Target, a putative gamma-glutamylcyclotransferase from Christiangramia (possibly a single domain of it): MENLFVYGTLRDEKIRQNIFGRRIKGREDLLAGYEKYSIRIPDNSSGNFYPAIRPSKKEKSTVKGMVLRLKEEELSMADSYEGNSYFREKLKLQSGIIAWAYIGKK

Starting binder, a nanobody of 114 residues: QVQLQESGGGLVQAGGSLRLSCAASGSVFGINGMGWYRQAPGKQREFVAISKKEKLTYAGSVKGRFTISRDNAKNTVYLQMNSLEPEDTAVYYCNVFKAKLLYWGQGTQVTVSA

Predicted complex (target, then binder):
């Protein structure tokens, strides 16, 4: 089982059900030292903007999100969903939980 | 969008093999992952396998028996299913992940008789 901290579209239960094929409850948590911003993911049809995070110069900057407890294969499904605009890193949350988080590449 | 066409389903006896194919067409630029899910009657759709770049991921119930492969030139994903069991009976759906979107095929029936 792996912990994943989500702060964008994966906070939506309907999206999680569509990707994982089951209901997954999240636990609210905070990630300190990061800030949210928007990235444009190159989609041939939409050009949509999506949330991303990056390290913040403001030490007390926090990102609100939730922790999902996923099987190893479910984490791989999340990787495919998030695509090439993000990379994953293990981070310590304010609760003390160690979780993966998707960080924007640019 | 992306249109997906599955093929290769059918009826097979336990212990047998089948090979599924799924070709993607339409707006195929930016496809990130291609894979397979399945749904048996009265059950939730479940993950089978996914191919993303060089990484292949399998559900525990099919690991060692099923092999996913991909032909990027044809935008086609394959599922080689060996040592089939009656529990593998389901409609198999091809899926594609593209830029935070999921696309699904219409499904192909696989029936494994005892």
């Amino acid at each position: 089982m792996e912990n994943l901290f989500v702060y964008g579209t994966l906070r939506d239960e309907k999206i999680r059900q569509n990707i994982f094929g089951r209901r997954i409850k999240g636990r609210e948590d905070l990630l300190a030292g990061y800030e949210k911003y928007s990235i444009r993911i190159p989609d041939n049809s939409s050009g949509n903007f999506y949330p991303a995070i990056r390290p913040s110069k403001k030490e007390k900057s926090t990102v609100k999100g939730m922790v999902l407890r996923l099987k190893e294969e479910e984490l791989s499904m999340a990787d495919s969903y998030e695509g090439n605009s993000y990379f994953r890193e293990k981070l310590k949350l304010q609760s003390g939980i160690i979780a993966w988080a998707y960080i924007g590449k640019k | 969008q992306v249109q997906l066409q599955e093929s290769g389903g059918g009826l097979v006896q336990a212990g047998g093999s089948l090979r599924l194919s799924c070709a993607a067409s339409g707006s195929v630029f930016g496809i990130n992952g291609m894979g397979w899910y399945r749904q048996a009657p009265g059950k939730q759709r479940e993950f089978v396998a996914i191919s993303k770049k060089e990484k292949l991921t399998y559900a525990g119930s099919v690991k060692g028996r099923f092999t996913i492969s991909r032909d990027n030139a044809k935008n086609t994903v394959y599922l080689q299913m060996n040592s089939l069991e009656p529990e593998d009976t389901a409609v198999y759906y091809c899926n594609v992940f593209k830029a935070k979107l999921l696309y699904w095929g219409q499904g192909t029936q696989v029936t494994v008789s005892a």

The site on the target combines helical residues, notably N18, I19 and much of E73 to E82, with strand residues I41 to D43, Y50 and Y86 and neighbouring loops. It offers hydrophobic and aromatic surface alongside several acidic side chains. Numbering is sequential along each chain and follows no antibody scheme. All complexes described here are modelled, and all binding outcomes are predictions drawn from them. The starting nanobody serves as the first running best.

The first variant, L102->V, shortens a binder CDR3 leucine that lies against target N18, I19 and Y81. Its predicted binding resembles that of the running best, and the edit is not kept. Valine only grazes those residues, while binder W104 gains a hydrogen bond to target N18 and binder K53 loses one to target N84. A smaller hydrophobic side chain appears tolerable here.

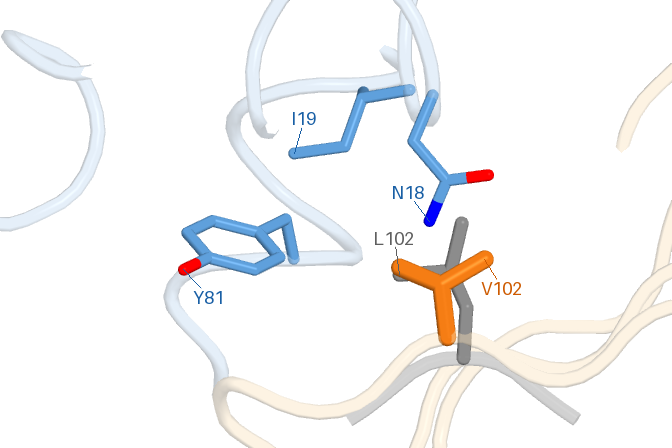
L102->V beside target N18, I19 and Y81, with the old side chain in gray, the new one in orange and target residues in blue. Here and below, any dashes link polar atoms that lie close in one sampled model; the discussion ignores those that don't recur across predictions.

T57->R replaces a CDR2 threonine resting on target E73 and S76. With this edit, predicted binding weakens sharply, and threonine stays. The variant cannot be placed on the target with confidence, so any explanation is tentative. Arginine might seem suited to an acidic neighbourhood, but it may be too long to fit against the helix.

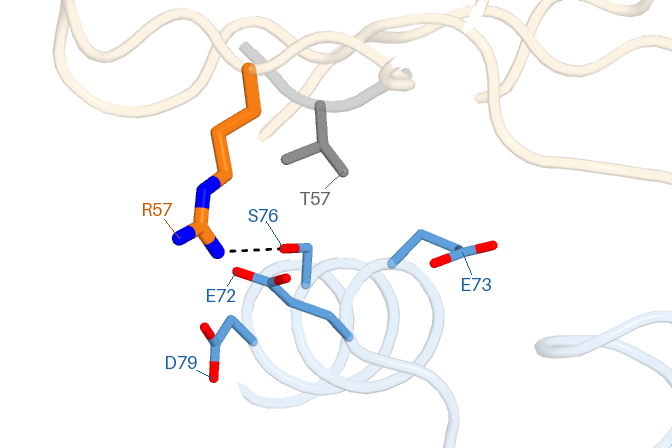
T57->R with target E72, E73, S76 and D79.

K52->R/F97->W/L102->F enlarges three side chains. In CDR2, K52 touches target D79 and S80; in CDR3, F97 covers target I19, S80 and Y81, and L102 meets N18, I19 and Y81. Against the running best, the variant loses on predicted affinity and is dropped. R52 adds hydrogen bonds to target N84 and the D79 backbone, but neither new ring reaches I19. That lost hydrophobic contact may matter, although no edit can be singled out.

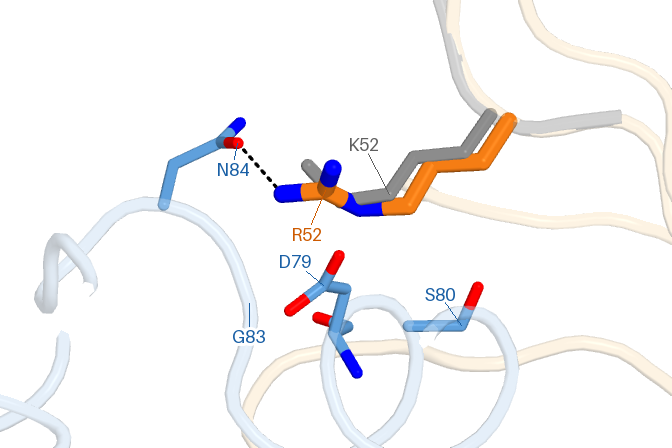
K52->R with target D79, S80, G83 and N84.

L102->I exchanges the leucine beside target N18, I19 and Y81 for its isomer. Predicted binding surpasses that of the running best, and the edit is carried forward. Isoleucine retains only the contact with I19, and binder K100 leaves target Y86, so the contacts do not explain the gain. Branching nearer the backbone, with leucine's bulk preserved, may give a better fit.

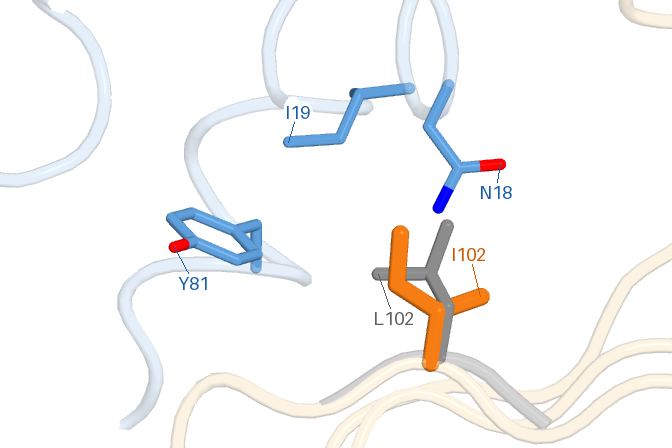
L102->I with target N18, I19 and Y81.

F97->Y/K100->R/L101->I alters three CDR3 residues. F97 lies on target S80 and Y81, and L101 has no lasting contact. K100 runs along target I41, Y50 and Y81 and forms a salt bridge with E82. With these edits, predicted binding weakens greatly, and none is kept. Y97 and I101 behave much like their predecessors. R100 keeps the salt bridge and hydrogen-bonds to target T9 and Y86 but leaves I41, while binder R45 loses a hydrogen bond to target N18. The broader arginine tip or the added hydroxyl may fit poorly despite the new bonds.

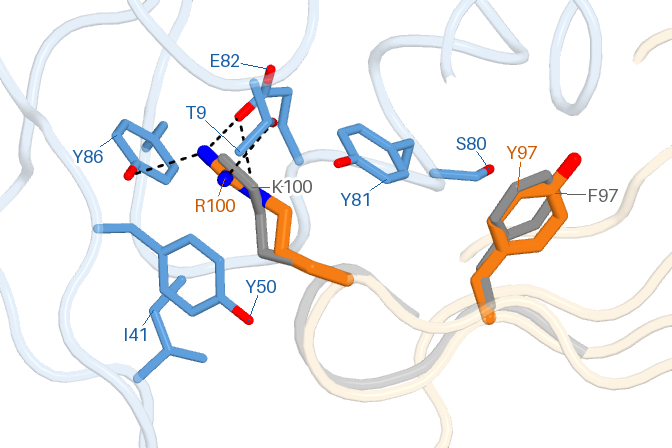
K100->R and F97->Y with target T9, I41, Y50, S80, Y81, E82 and Y86.

T57->D changes the threonine that touches target E73 and S76 and, in the running best, hydrogen-bonds to S76. The variant loses on predicted affinity and is set aside. Aspartate keeps the hydrogen bond but not the packing, and a new salt bridge between binder K52 and target D79 does not rescue it. A carboxylate near E73 is probably unwelcome; taken with the arginine result, this suggests a preference for a small, neutral residue.

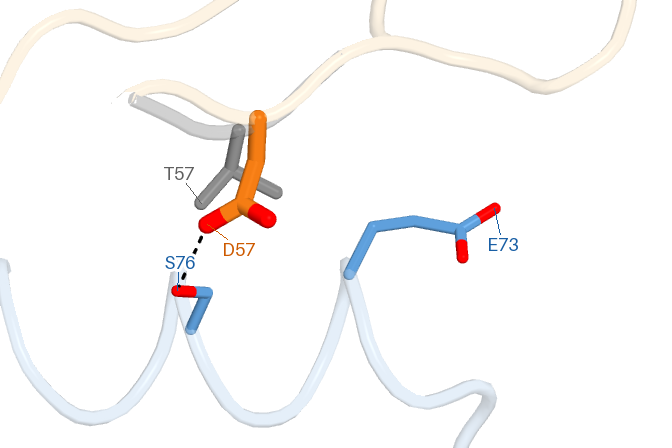
T57->D with target E73 and S76.

In F29->H/K98->I/I102->V, F29 of CDR1 has no regular target partner, K98 brushes target D43, and I102 rests on target I19. Predicted binding trails that of the running best, which stands. H29 and I98 make no persistent contact, and V102 merely skims target N18. Since valine only matched leucine, which isoleucine beat, position 102 may account for some of the loss, as may removing a positive charge near D43.

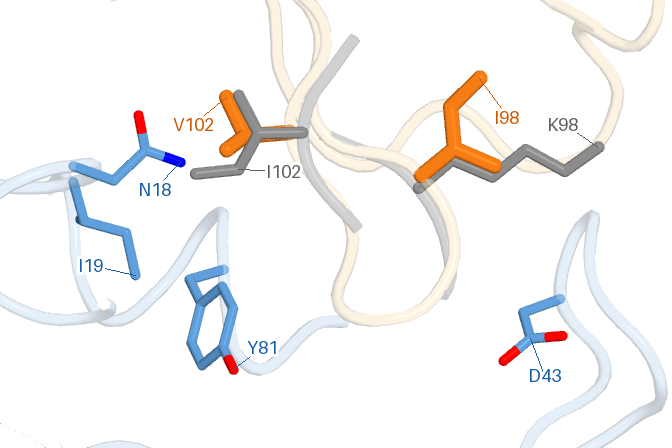
I102->V and K98->I with target N18, I19, D43 and Y81.

K52->R, now alone, replaces the lysine against target D79 and S80. With it, predicted binding improves, and the variant becomes the running best. Arginine keeps both contacts and hydrogen-bonds to target N84, probably thanks to its longer reach and additional donors. The CDR3 backbone also gains hydrogen bonds to target N44 and Y81, and binder K100 returns to target Y86. The earlier loss with R52 therefore probably arose from W97, F102 or both.

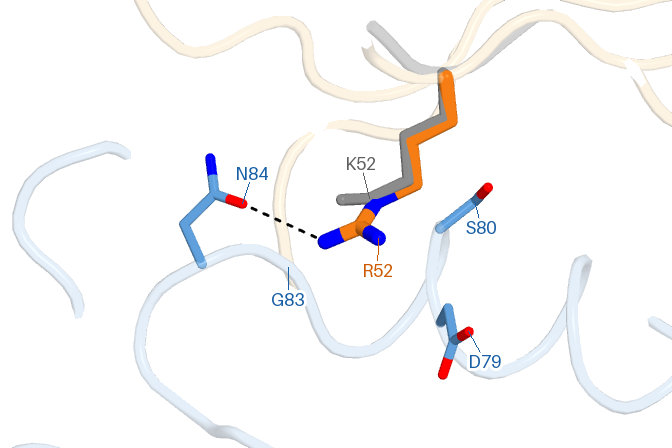
K52->R with target D79, S80, G83 and N84.

F29->R/A99->R/K100->L redistributes positive charge. F29 grazes target P42 and D43, and the A99 backbone bonds to target N44. K100 lies among target I41, Y50, Y81 and Y86, paired with E82. The variant loses heavily on predicted affinity and is discarded. R29 only brushes D43, while R99 contacts I41 and D43 and bonds to the P42 backbone. L100 preserves much of the packing but cannot form the salt bridge, a plausible though unisolated cause.

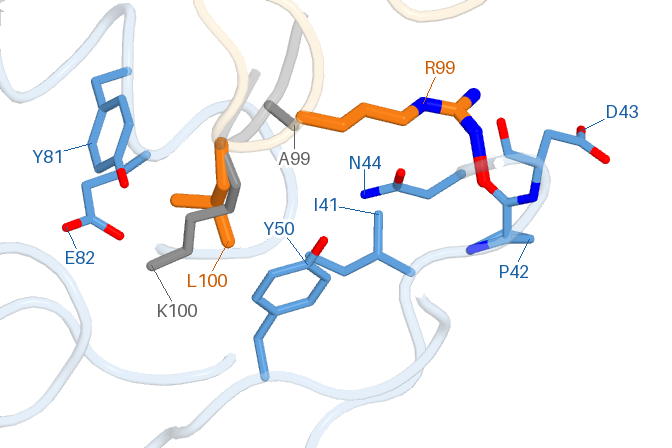
K100->L and A99->R with target I41, P42, D43, N44, Y50, Y81 and E82.

G33->L adds a side chain to a CDR1 glycine in faint contact with target S80. Predicted binding falls far behind that of the running best, so glycine stays. Leucine does meet S80, but binder N32 loses its hydrogen bond to the S80 backbone and binder T57 lifts off target S76. A side chain this large probably wedges the binder away from the helix.

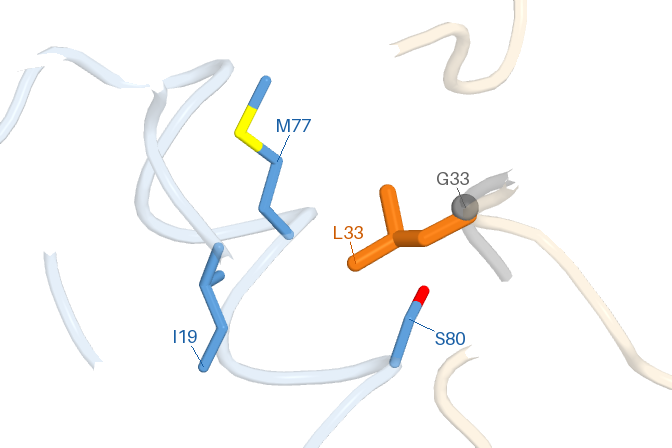
G33->L with target I19, M77 and S80, the old binder superimposed on the new pose.

G33->A/K53->G/L101->Q edits all three CDRs. G33 skims target S80, K53 hydrogen-bonds to target N84, and L101 now touches target N44. With these edits, predicted binding improves, and all three are carried forward. A33 settles against S80, G53 has no stable contact, and Q101 hydrogen-bonds to target Y50. Binder K98 gains a salt bridge with target D43, although three hydrogen bonds involving backbone atoms disappear. A methyl group may fill a gap too small for leucine, and glutamine may suit the tyrosine hydroxyl, but the credit cannot be divided.

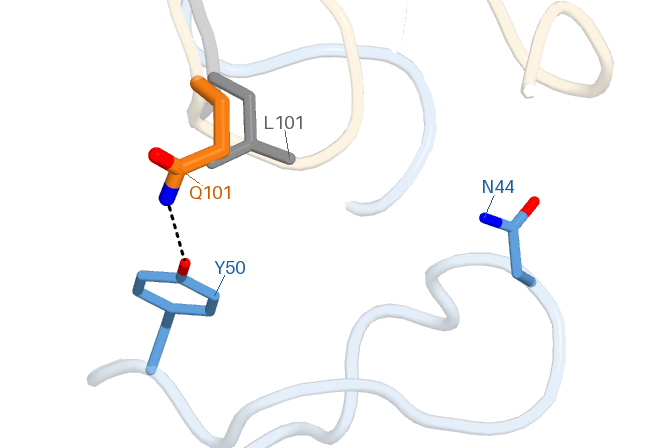
L101->Q with target N44 and Y50.

R52->K/Y58->E/F97->L changes an arginine now salt-bridged to target D79, a CDR2 tyrosine grazing target E73, and the phenylalanine on target S80 and Y81. The variant loses by a wide margin on predicted affinity and is not kept. The binder shifts, parting its A33 from S80 and its T57 from target S76. K52 keeps the salt bridge, E58 has no steady partner, and L97 additionally reaches target I19 and M77. Undoing the favourable arginine, placing an acid near E73 and removing the ring could each contribute.

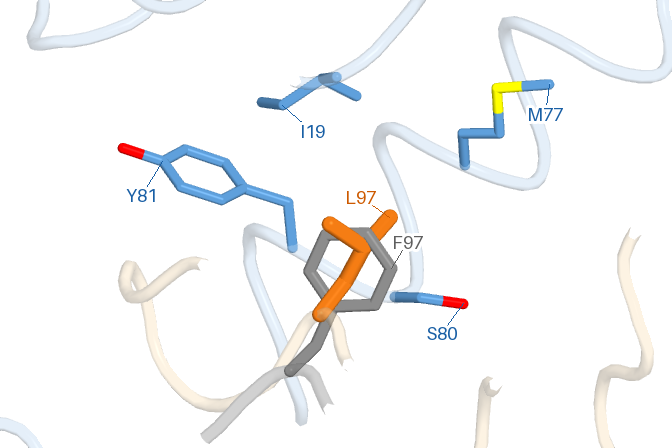
F97->L with target I19, M77, S80 and Y81.

In A33->G/A99->N/Q101->L, A33 rests on target S80, A99 touches target D43, and Q101 bonds to target Y50. Predicted binding trails that of the running best, which is retained. N99 meets target I41 and bonds to the P42 backbone, but G33 and L101 lose their contacts, and the salt bridge from binder K98 to D43 breaks. This fits a useful role for A33 or Q101, though N99 could itself be responsible.

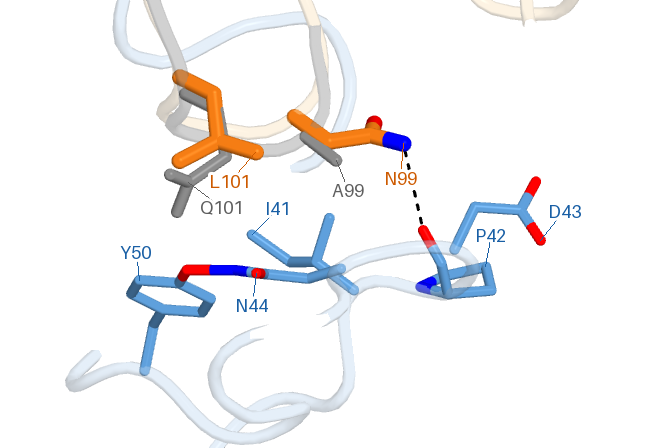
A99->N and Q101->L with target I41, P42, D43, N44 and Y50.

F97->V replaces the ring over target S80 and Y81 with a short, branched side chain. With this edit, predicted binding weakens severely, and phenylalanine stays. Valine reaches only Y81, and binder K100 loses its packing against target E82. Hydrophobicity alone seems insufficient without the ring's broad, flat face.

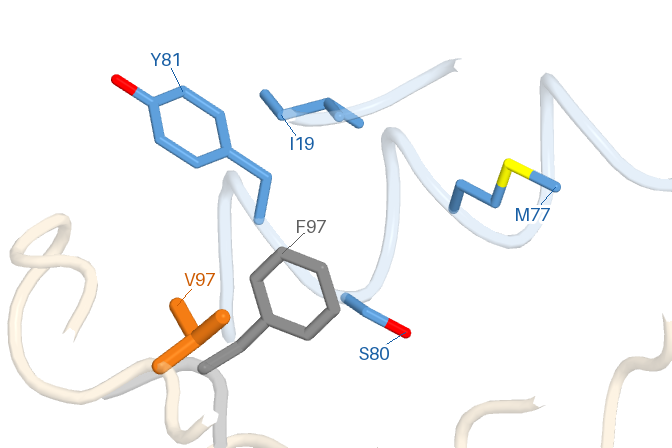
F97->V with target I19, M77, S80 and Y81.

S27->Y/I50->Y/Q101->F introduces three aromatic residues. S27 of CDR1 hydrogen-bonds to target N44, I50 of CDR2 brushes target S80, and Q101 bonds to target Y50. The variant loses substantially on predicted affinity and is dropped. The binder's new Y50 lies against target S76 and M77 and bonds to their backbone, but Y27 merely rests on N44 and F101 makes only glancing contacts. The two lost hydrogen bonds, or crowding at the helix, may outweigh the added surface.

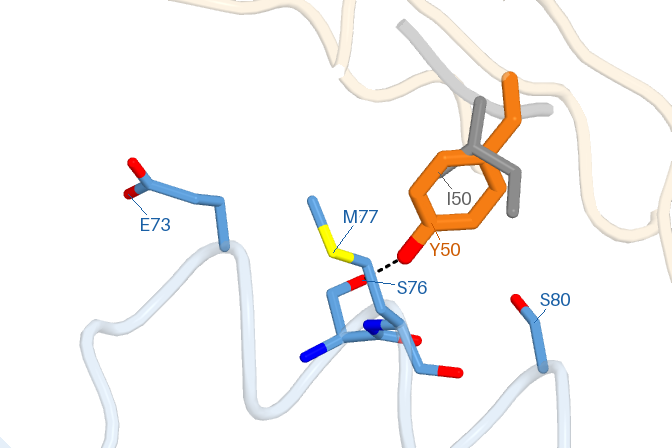
Binder I50->Y with target E73, S76, M77 and S80.

I102->G removes a side chain that now touches target N18, I19 and Y81. Predicted binding lags far behind that of the running best, and isoleucine is kept. Glycine holds none of these contacts, and binder F97 moving onto I19 does not compensate. The patch apparently needs some hydrophobic bulk, which even valine supplies, and glycine may also loosen the loop.

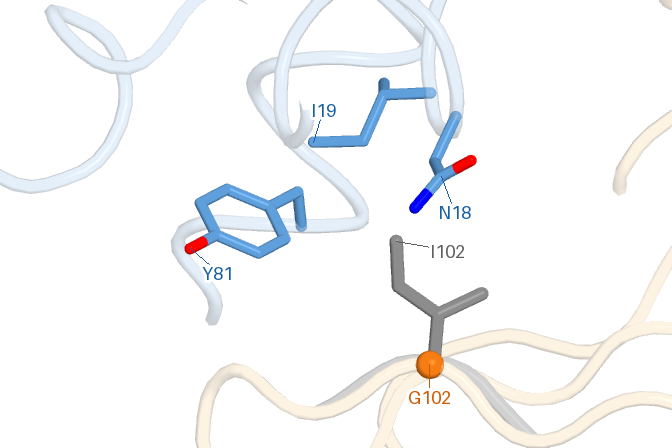
I102->G with target N18, I19 and Y81.

F97->H puts a smaller, polar ring in place of the one on target S80 and Y81. With this edit, predicted binding weakens, though less than with valine, and the running best stands. Histidine keeps both contacts, but binder K100 and I102 lose packing against target E82 and N18, respectively. A flat ring seems to preserve part of the fit, with a nonpolar one preferred.

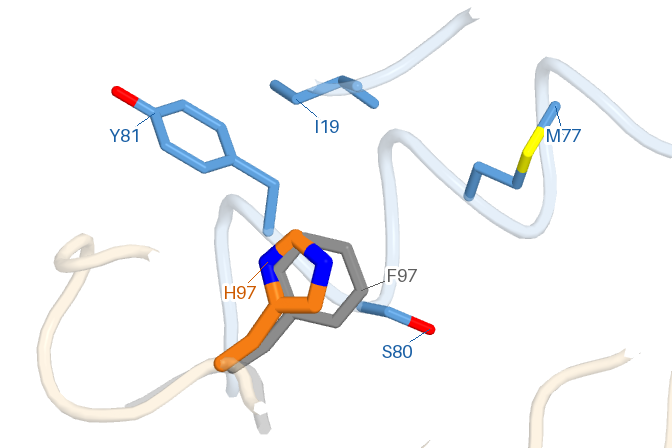
F97->H with target I19, M77, S80 and Y81.

F97->R exchanges the same phenylalanine, on target S80 and Y81, for a flexible cation. The variant loses heavily on predicted affinity and is not adopted. Arginine only skims target I19, M77, S80 and Y81, and binder I102 leaves target N18. This largely nonpolar patch probably offers little compensation for burying a charge.

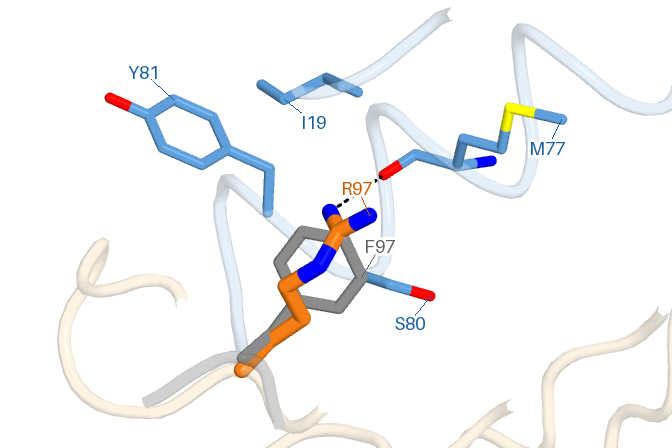
F97->R with target I19, M77, S80 and Y81.

The best design overall is G33->A/K52->R/K53->G/L101->Q/L102->I. It is predicted to bind far better than the starting nanobody, and its interface is modelled with confidence.

Final binder: QVQLQESGGGLVQAGGSLRLSCAASGSVFGINAMGWYRQAPGKQREFVAISRGEKLTYAGSVKGRFTISRDNAKNTVYLQMNSLEPEDTAVYYCNVFKAKQIYWGQGTQVTVSA

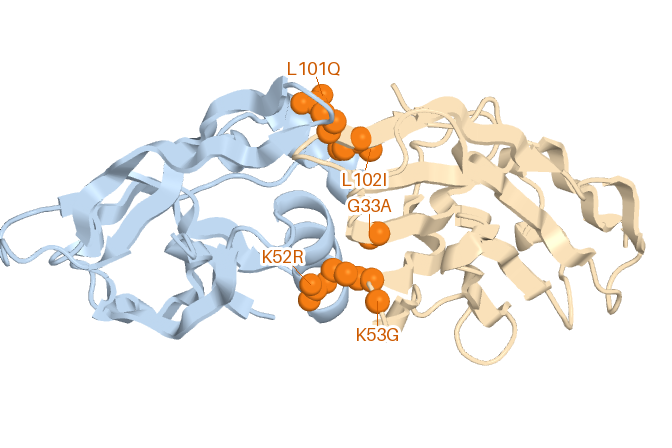
The whole final complex, with the target in pale blue, the binder in pale orange and side chains that differ from the start as orange spheres.

The predictions favor a nonpolar core against target I19, S80 and Y81, supplied by phenylalanine at binder position 97 and isoleucine at 102. Around it they favor positive charges facing the target's acids: R52 at D79, K98 at D43, and K100 at E82, with its stem along I41, Y50 and Y81. Of these charges, only R52 is supported by an edit made alone. Along the helix, the models prefer a small, neutral threonine at 57 and little bulk at 33. The benefits of A33 and of Q101, which bonds to target Y50, are inferred only from combined edits. Framework residues of the binder complete the interface, with Y37 bonding to the target I19 backbone, R45 and W104 bonding to N18, and F47 resting on M77.

The predictions disfavor a leucine-sized residue at 33, either charge at 57, a small or polar replacement at 97, and loss of the side chain at 102. Extra contacts at an edited position are no guarantee of better predicted binding, particularly when neighbouring residues lose theirs.